# Reviewing an antibody Fv against an IrrE N-terminal-like domain-containing protein

Target, an IrrE N-terminal-like domain-containing protein (possibly a single domain of it): MKIPNKVKVGAIDYDVEMKPFIEANGSRNYQGACEYTKTEISILEDISEERKQDTFIHELTHAIFYEAGFEDQDEDVINRIGKVLHQVIEDNDFK

Starting Fv: VH: EVQLEQSGAELMKPGASVKISCKATGYPIKMFYTEWIKQRPGHSLEWIGEINLLMGLTYYNEKVKGKVTFTADASSNTAYMQLSSLTSEDSAVYYCARGQGGLAYWGQGTTLTVSS VL: DIELTQSPATLSVTPGDSVSLSCRASQSISNFLHWYQQKSHESPRLLIKYATTLESGIPSRFSGSGSGTDFTLSINSVETEDFGVYFCQQSKHLPFTFGGGTKLDIK

Modelled complex:
Amino acid sequence: MKIPNKVKVGAIDYDVEMKPFIEANGSRNYQGACEYTKTEISILEDISEERKQDTFIHELTHAIFYEAGFEDQDEDVINRIGKVLHQVIEDNDFK
Amino acid sequence: EVQLEQSGAELMKPGASVKISCKATGYPIKMFYTEWIKQRPGHSLEWIGEINLLMGLTYYNEKVKGKVTFTADASSNTAYMQLSSLTSEDSAVYYCARGQGGLAYWGQGTTLTVSS
Amino acid sequence: DIELTQSPATLSVTPGDSVSLSCRASQSISNFLHWYQQKSHESPRLLIKYATTLESGIPSRFSGSGSGTDFTLSINSVETEDFGVYFCQQSKHLPFTFGGGTKLDIK
């Protein structure tokens, strides 16, 4: 899977950026972030391609839930759905 | 002061199972991938796989699929690797490590000896 | 799996010599190549990350170069404490893979 530099989620375009640092909740320990108010998905630039793909899908899953109206999100649900979403994307050819 | 402390050496018989621990100090283990590496005497290093609790992800090298199980416990800040159905080919030093690509932090190693 | 081929397998040098160790990848790994030193009965020690970046606390006589498929670890003015085995490792793709190592013997 190629990670796009922009992804449309519902009616919103999210920018996808590779960054040297990800800071969230006062910590710089994250490998990715989804910032709804900025419409931005951030991915740590110096991780393996497979980790970048997993991180992208995880943050995209957050964006999908948010744009579908689920503002209170459970990380276990995100992880479980994200894994199946990644498999669906990898095993299928859309468009 | 990041440190990884592994459990002690193990002497095991073929067919048994063993669980090696890796306790992290100085960072929350949940937030990072923990790498596991095998080294047989006189051989190079072999990546076994990794676990990330935050992402709910585990990866196993295909060569060890079905042999190895990774777990981790955020409350004790400890990662675990379980090896099952031990054979003499499992005799090695096992390391845990942390890094994003380059592995800056390594445990001291756990020597596993499997003898009949 | 991405294969890393290290050469030479063994290198014998006199302290004060300058040396270069080679690591070649079977496909492009950009700069996702790291170098380690391992001494007898010790854990590996990260020397160089991302092909060229010296890890904190590592002497400046160590340096790394290369990108893509061909990488070099250089040691200027080898010291007796530098003996051991040197490994390269790629982190571009899973599974992570290591080279076979270069043994540096000090005379």

The site on the target combined loop residues Asn29 to Gln31, a stretch from Leu44 to Ser48, and helical residues including Glu49, Glu50, Arg51, Asp54, His58, Glu75, Asn79 and Lys83. VL faced the acidic Asp46, Glu49 and Glu50. VH covered most of the rest, with its Glu35 and Glu50 both salt-bridged to target Arg51.

Residues labelled VH or VL belong to the antibody and are numbered sequentially along each chain; all others belong to the target. Every structure and binding change here was computed, and none was measured. Each mutant was compared with the parent sequence, meaning the best design up to that point.

## VL CDR2 and VH CDR2

VL Y50W replaced a tyrosine that lay against Asp46 and hydrogen-bonded to its backbone. Predicted affinity was lower, and the starting design remained the parent sequence. Tryptophan still rested on Asp46 but lost the hydrogen bond, suggesting that the tyrosine hydroxyl supplied something a larger ring could not.

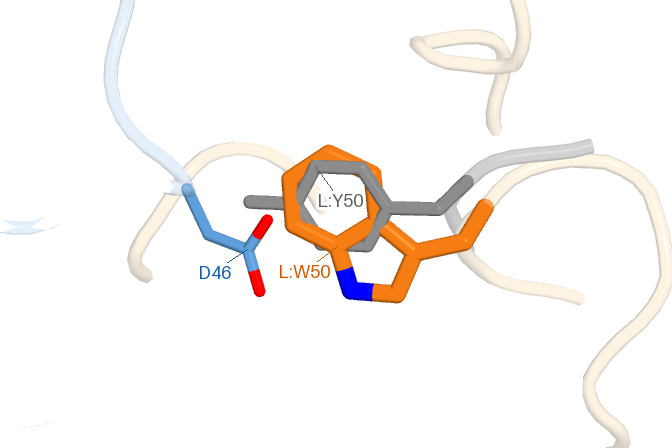
VL Y50W beside Asp46, with the old side chain in gray, the new one in orange and target residues in blue. Only one of the repeated predictions is pictured each time, with dashes for its possible hydrogen bonds; the text follows the consensus of the predictions, so the two can differ.

VH L54F changed a leucine that touched Tyr30 and made a backbone hydrogen bond to Asn79. The mutation was computed to be favorable and was carried forward. Phenylalanine kept these contacts and also reached Glu75, so its broader, flat side chain probably filled the space better.

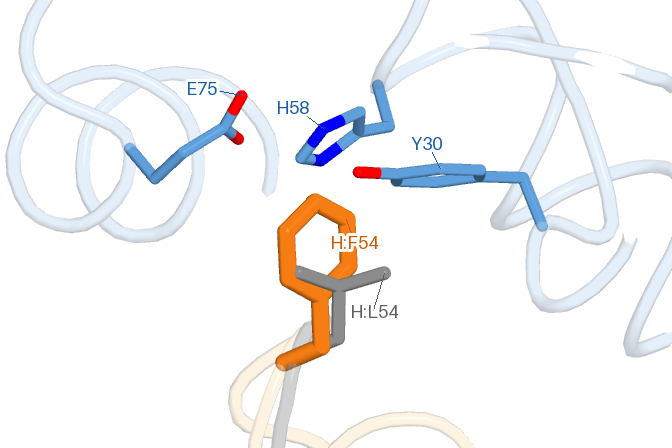
VH L54F with target Tyr30, His58 and Glu75.

VH F54W enlarged that ring, which now lay between Tyr30 and Glu75. Predicted affinity fell, so phenylalanine stayed. Tryptophan held the backbone bond to Asn79 but traded its previous packing partners for His58, and VH Met31 lost touch with Asn29. The position seemed to have a size optimum, with leucine below it and tryptophan above.

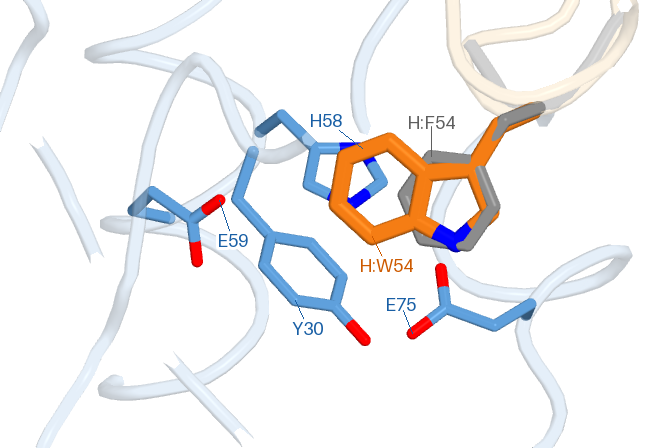
VH F54W with target Tyr30, His58, Glu59 and Glu75.

## The surfaces facing Asp46 and Arg51

VL F32E put a carboxylate in place of a ring that sat against Asp46 and Ile47. It was computed to be strongly unfavorable and was dropped. No reliable binding pose emerged, so its contacts could not be read. Losing aromatic packing while bringing negative charge to an acidic patch was a plausible cause.

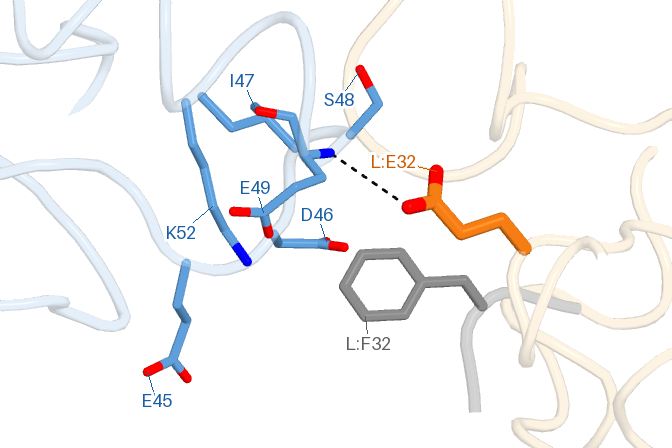
VL F32E with target residues Glu45 to Glu49 and Lys52.

VH Y33S + L53F altered a tyrosine that lay against Gln31 and Arg51, and a leucine with no consistent target contact. Predicted affinity was much lower, and neither mutation was kept. Serine hardly reached the tyrosine's partners, and VH Phe53 did not engage the target. Arg51 lost its salt bridge to VH Glu35 and its bond to the VH Gln100 backbone, while VH Phe54 left Glu75. New packing by VH Glu50 and VL Leu94 evidently did not compensate. The tyrosine may have organized the surroundings of Arg51, although the mutations were not tested separately.

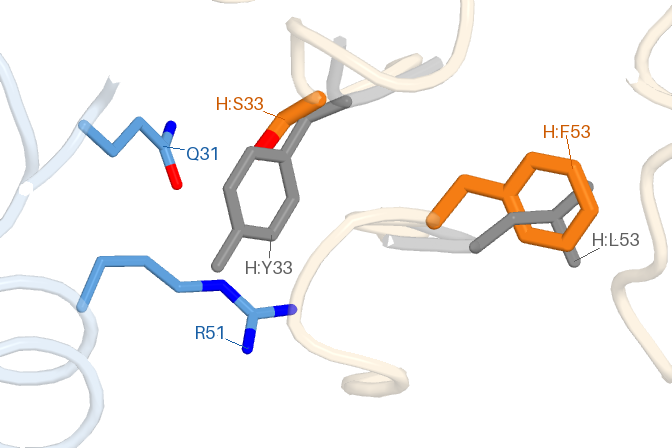
VH Y33S + L53F with target Gln31 and Arg51.

VH G101Q added a side chain to a CDR3 glycine that only grazed Asp46. This was computed to be unfavorable, and glycine was retained. Glutamine came no closer to a firm contact. Neighboring VH Gln100 lost its packing on Leu44, its backbone bond to Arg51 passed to VH Gly99, and VL His93 stopped packing against Glu50. Glycine perhaps allowed a loop shape that glutamine disturbed.

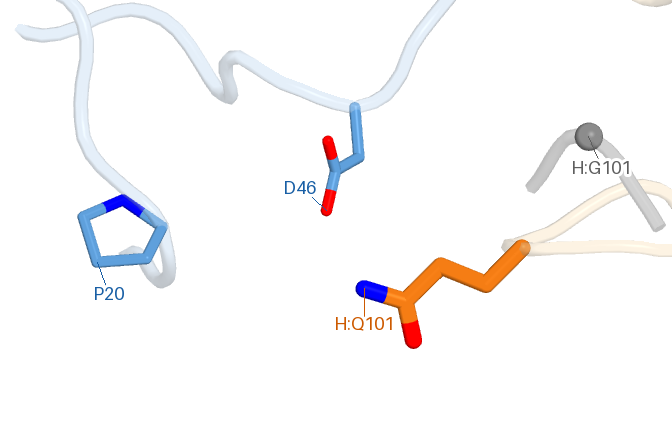
VH G101Q with target Pro20 and Asp46, the previous binder overlaid on the new pose.

VH Y33R returned to the tyrosine against Gln31 and Arg51, this time alone. The mutant had lower predicted affinity and was set aside. Arginine preserved the packing and added a hydrogen bond to Gln31, but placed its positive charge near Arg51. Contacts of VH Met31 with Asn29 and VH Phe54 with Glu75 also disappeared. Repulsion probably outweighed the new bond.

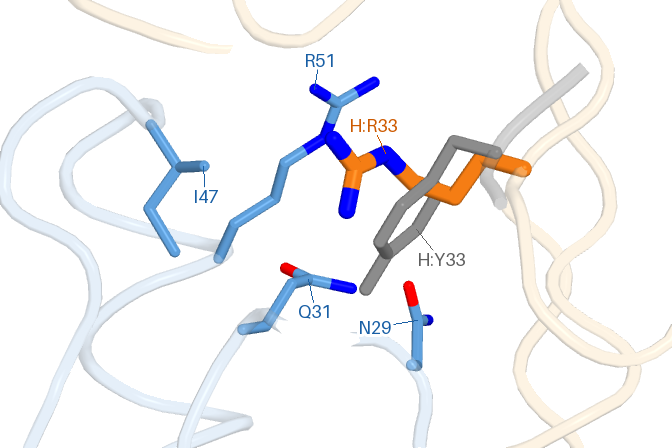
VH Y33R with target Asn29, Gln31, Ile47 and Arg51.

## The basic residues Lys83 and Arg51

VH G56D + A104D changed a glycine whose backbone bonded to Lys83, and an alanine without steady target contact. Predicted affinity was higher, and this mutant became the parent sequence. VH Asp56 kept the backbone bond, packed against Lys83 and formed a salt bridge with it, while VH Asp104 stayed clear of the target. The charge pair was the likeliest explanation, but an indirect contribution from position 104 could not be excluded.

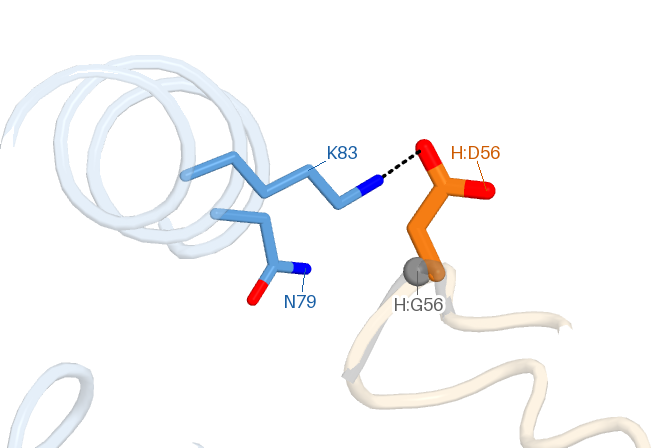
VH G56D with target Asn79 and Lys83.

VH E35D shortened one of the acids paired with Arg51. Predicted affinity was essentially unchanged, so the parent sequence stood. Aspartate maintained the salt bridge, though VH Met55 lost contact with Asp54. Either length of acid appeared able to serve Arg51.

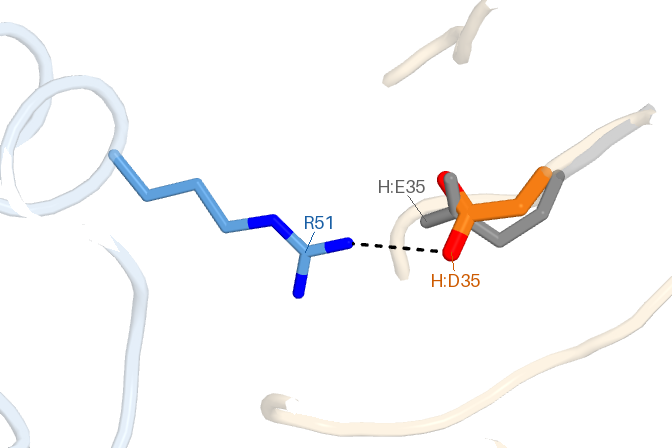
VH E35D with target Arg51.

## The CDR loops across both chains

VH F32D + VL F32E replaced the rings resting on Asn29 and Asp46, respectively. The pair was computed to be highly unfavorable and was discarded. The pose shifted, leaving VH Asp32 just brushing Gln31 and VL Glu32 just brushing Ile47. Since VL F32E had already been very costly on an earlier parent, this mutant said little about VH F32D itself.

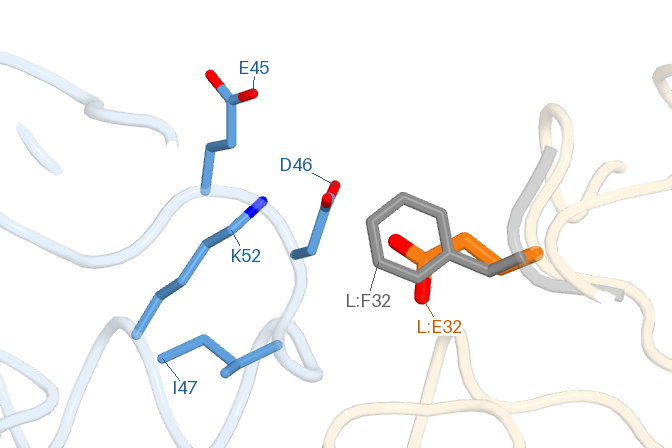
VL F32E with target Glu45, Asp46, Ile47 and Lys52.

VL Y50R + H93T changed the tyrosine bonded to the Asp46 backbone, and a histidine that touched Glu49 and hydrogen-bonded to Glu50. Predicted affinity dropped sharply, and both original residues stayed. Arginine formed a salt bridge with Asp46 but, like tryptophan earlier, lacked the bond to its backbone. Threonine scarcely reached Glu50, and VH Met55 lost Asp54. The new charge pair apparently could not repay these losses, though each mutation's share was unresolved.

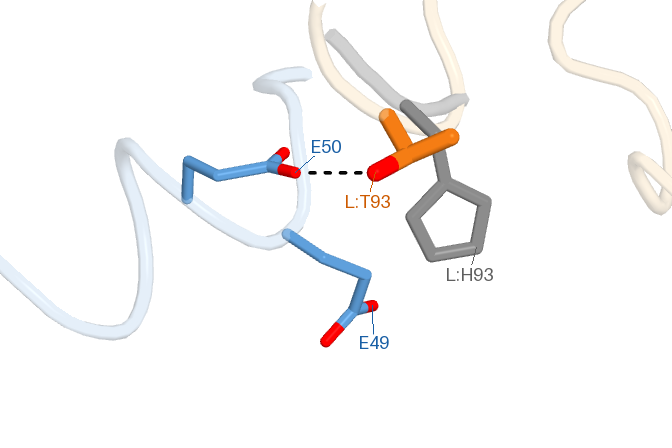
VL H93T with target Glu49 and Glu50.

VH M55T + VL L94H replaced a methionine lying across Asp54 and His58, and a leucine that packed against Glu50 and bonded to it through the backbone. The combination was computed to be unfavorable and was not adopted. Threonine retained only His58. Histidine kept the Glu50 contacts and added a hydrogen bond to Ser48, while VH Met31, Tyr33 and Asn52 gained bonds to Gln31. However, VH Phe54 left Glu75, and VH Asp56 lost its salt bridge and backbone bond to Lys83. The seating of VH CDR2 seemingly mattered more than the added hydrogen bonds.

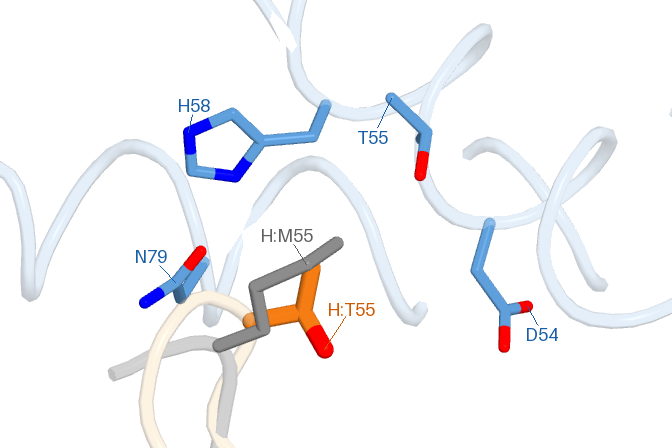
VH M55T with target Asp54, Thr55, His58 and Asn79.

VH D56Y + VL H93L removed the aspartate paired with Lys83 and the histidine bonded to Glu50. Predicted affinity was far lower, leaving the parent sequence in place. The model found no trustworthy pose. Giving up polar partners for charged residues on opposite sides of the site might explain this, but neither mutation could be singled out.

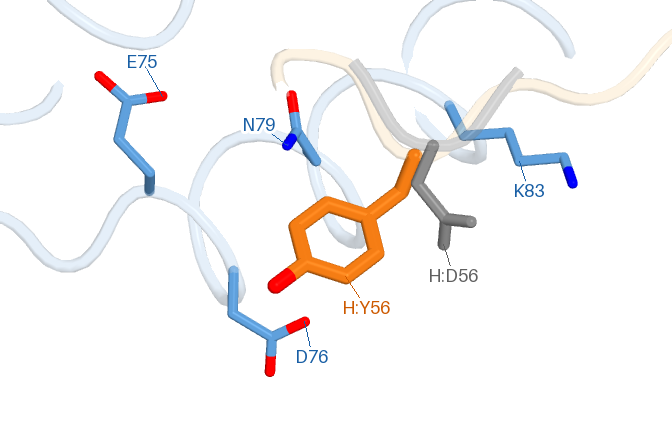
VH D56Y with target Glu75, Asp76, Asn79 and Lys83.

VH M31N + VL K92L changed a methionine touching Asn29 and Tyr30, and a lysine that met Glu49 through packing, a salt bridge and a backbone-to-backbone hydrogen bond. This mutant was computed to be strongly unfavorable and was rejected. Asparagine kept only Tyr30, and leucine preserved everything with Glu49 except the salt bridge. The missing charge was a reasonable suspect, although the methionine's loss may also have counted.

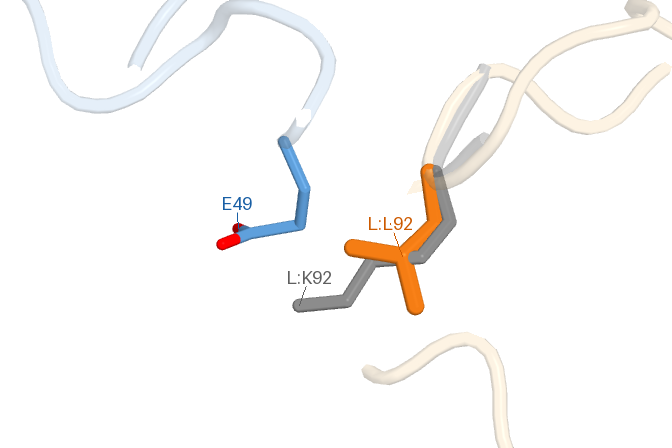
VL K92L with target Glu49.

VH E35D + L53A again shortened the acid paired with Arg51, and trimmed the leucine that had no regular target contact. Predicted affinity rose, and both mutations were kept. The salt bridge persisted, and VH Ala53 remained off the target. VH Gln100 gained a hydrogen bond to Asp46, while VH Met31 lost Asn29 and VH Met55 lost Asp54. Because E35D alone had been neutral on the same parent, the gain pointed to L53A or to the combination. The contacts offered no clear mechanism.

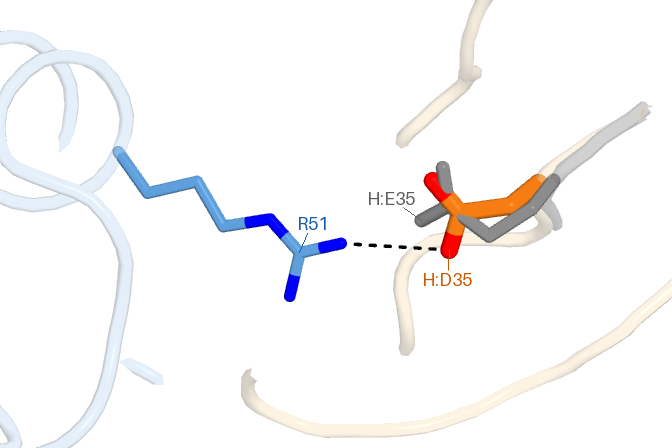
VH E35D with target Arg51.

## The resulting complex

The best design overall carried VH E35D + L53A + L54F + G56D + A104D, with VL unchanged. Its predicted affinity was much higher than that of the starting Fv, and its interface was modelled with confidence.

Final Fv: VH: EVQLEQSGAELMKPGASVKISCKATGYPIKMFYTDWIKQRPGHSLEWIGEINAFMDLTYYNEKVKGKVTFTADASSNTAYMQLSSLTSEDSAVYYCARGQGGLDYWGQGTTLTVSS VL: DIELTQSPATLSVTPGDSVSLSCRASQSISNFLHWYQQKSHESPRLLIKYATTLESGIPSRFSGSGSGTDFTLSINSVETEDFGVYFCQQSKHLPFTFGGGTKLDIK

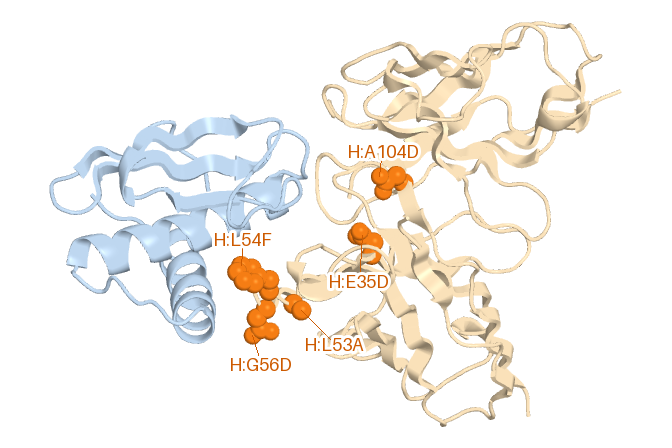
The final complex, with the target in pale blue, the Fv in pale orange and the side chains that differ from the start as orange spheres.

## What the target asks of a binder

The predictions favored matching charge patch by patch. Around Arg51, that meant acids at VH 35 (glutamate or aspartate) and VH 50, with the neutral ring of VH Tyr33 alongside. Lys83 suited an aspartate at VH 56. The acidic patch suited VL Lys92 at Glu49 and VL His93 at Glu50, although these three positions were only changed in paired mutants.

The predictions also favored well-fitted rings: phenylalanine at VH 54 near Glu75, and VL Phe32 and Tyr50 against Asp46, with the tyrosine's hydrogen bond intact. Glycine was preferred to glutamine at VH 101, and alanine at VH 53 was favorable together with VH Asp35.

The changes to avoid, on these predictions, were like charges beside Arg51 or Asp46, tryptophan at VH 54 or VL 50, and combinations that stripped the partners from Glu49, Glu50 or Lys83. A new hydrogen bond or salt bridge was no assurance of higher predicted affinity when established contacts were lost with it.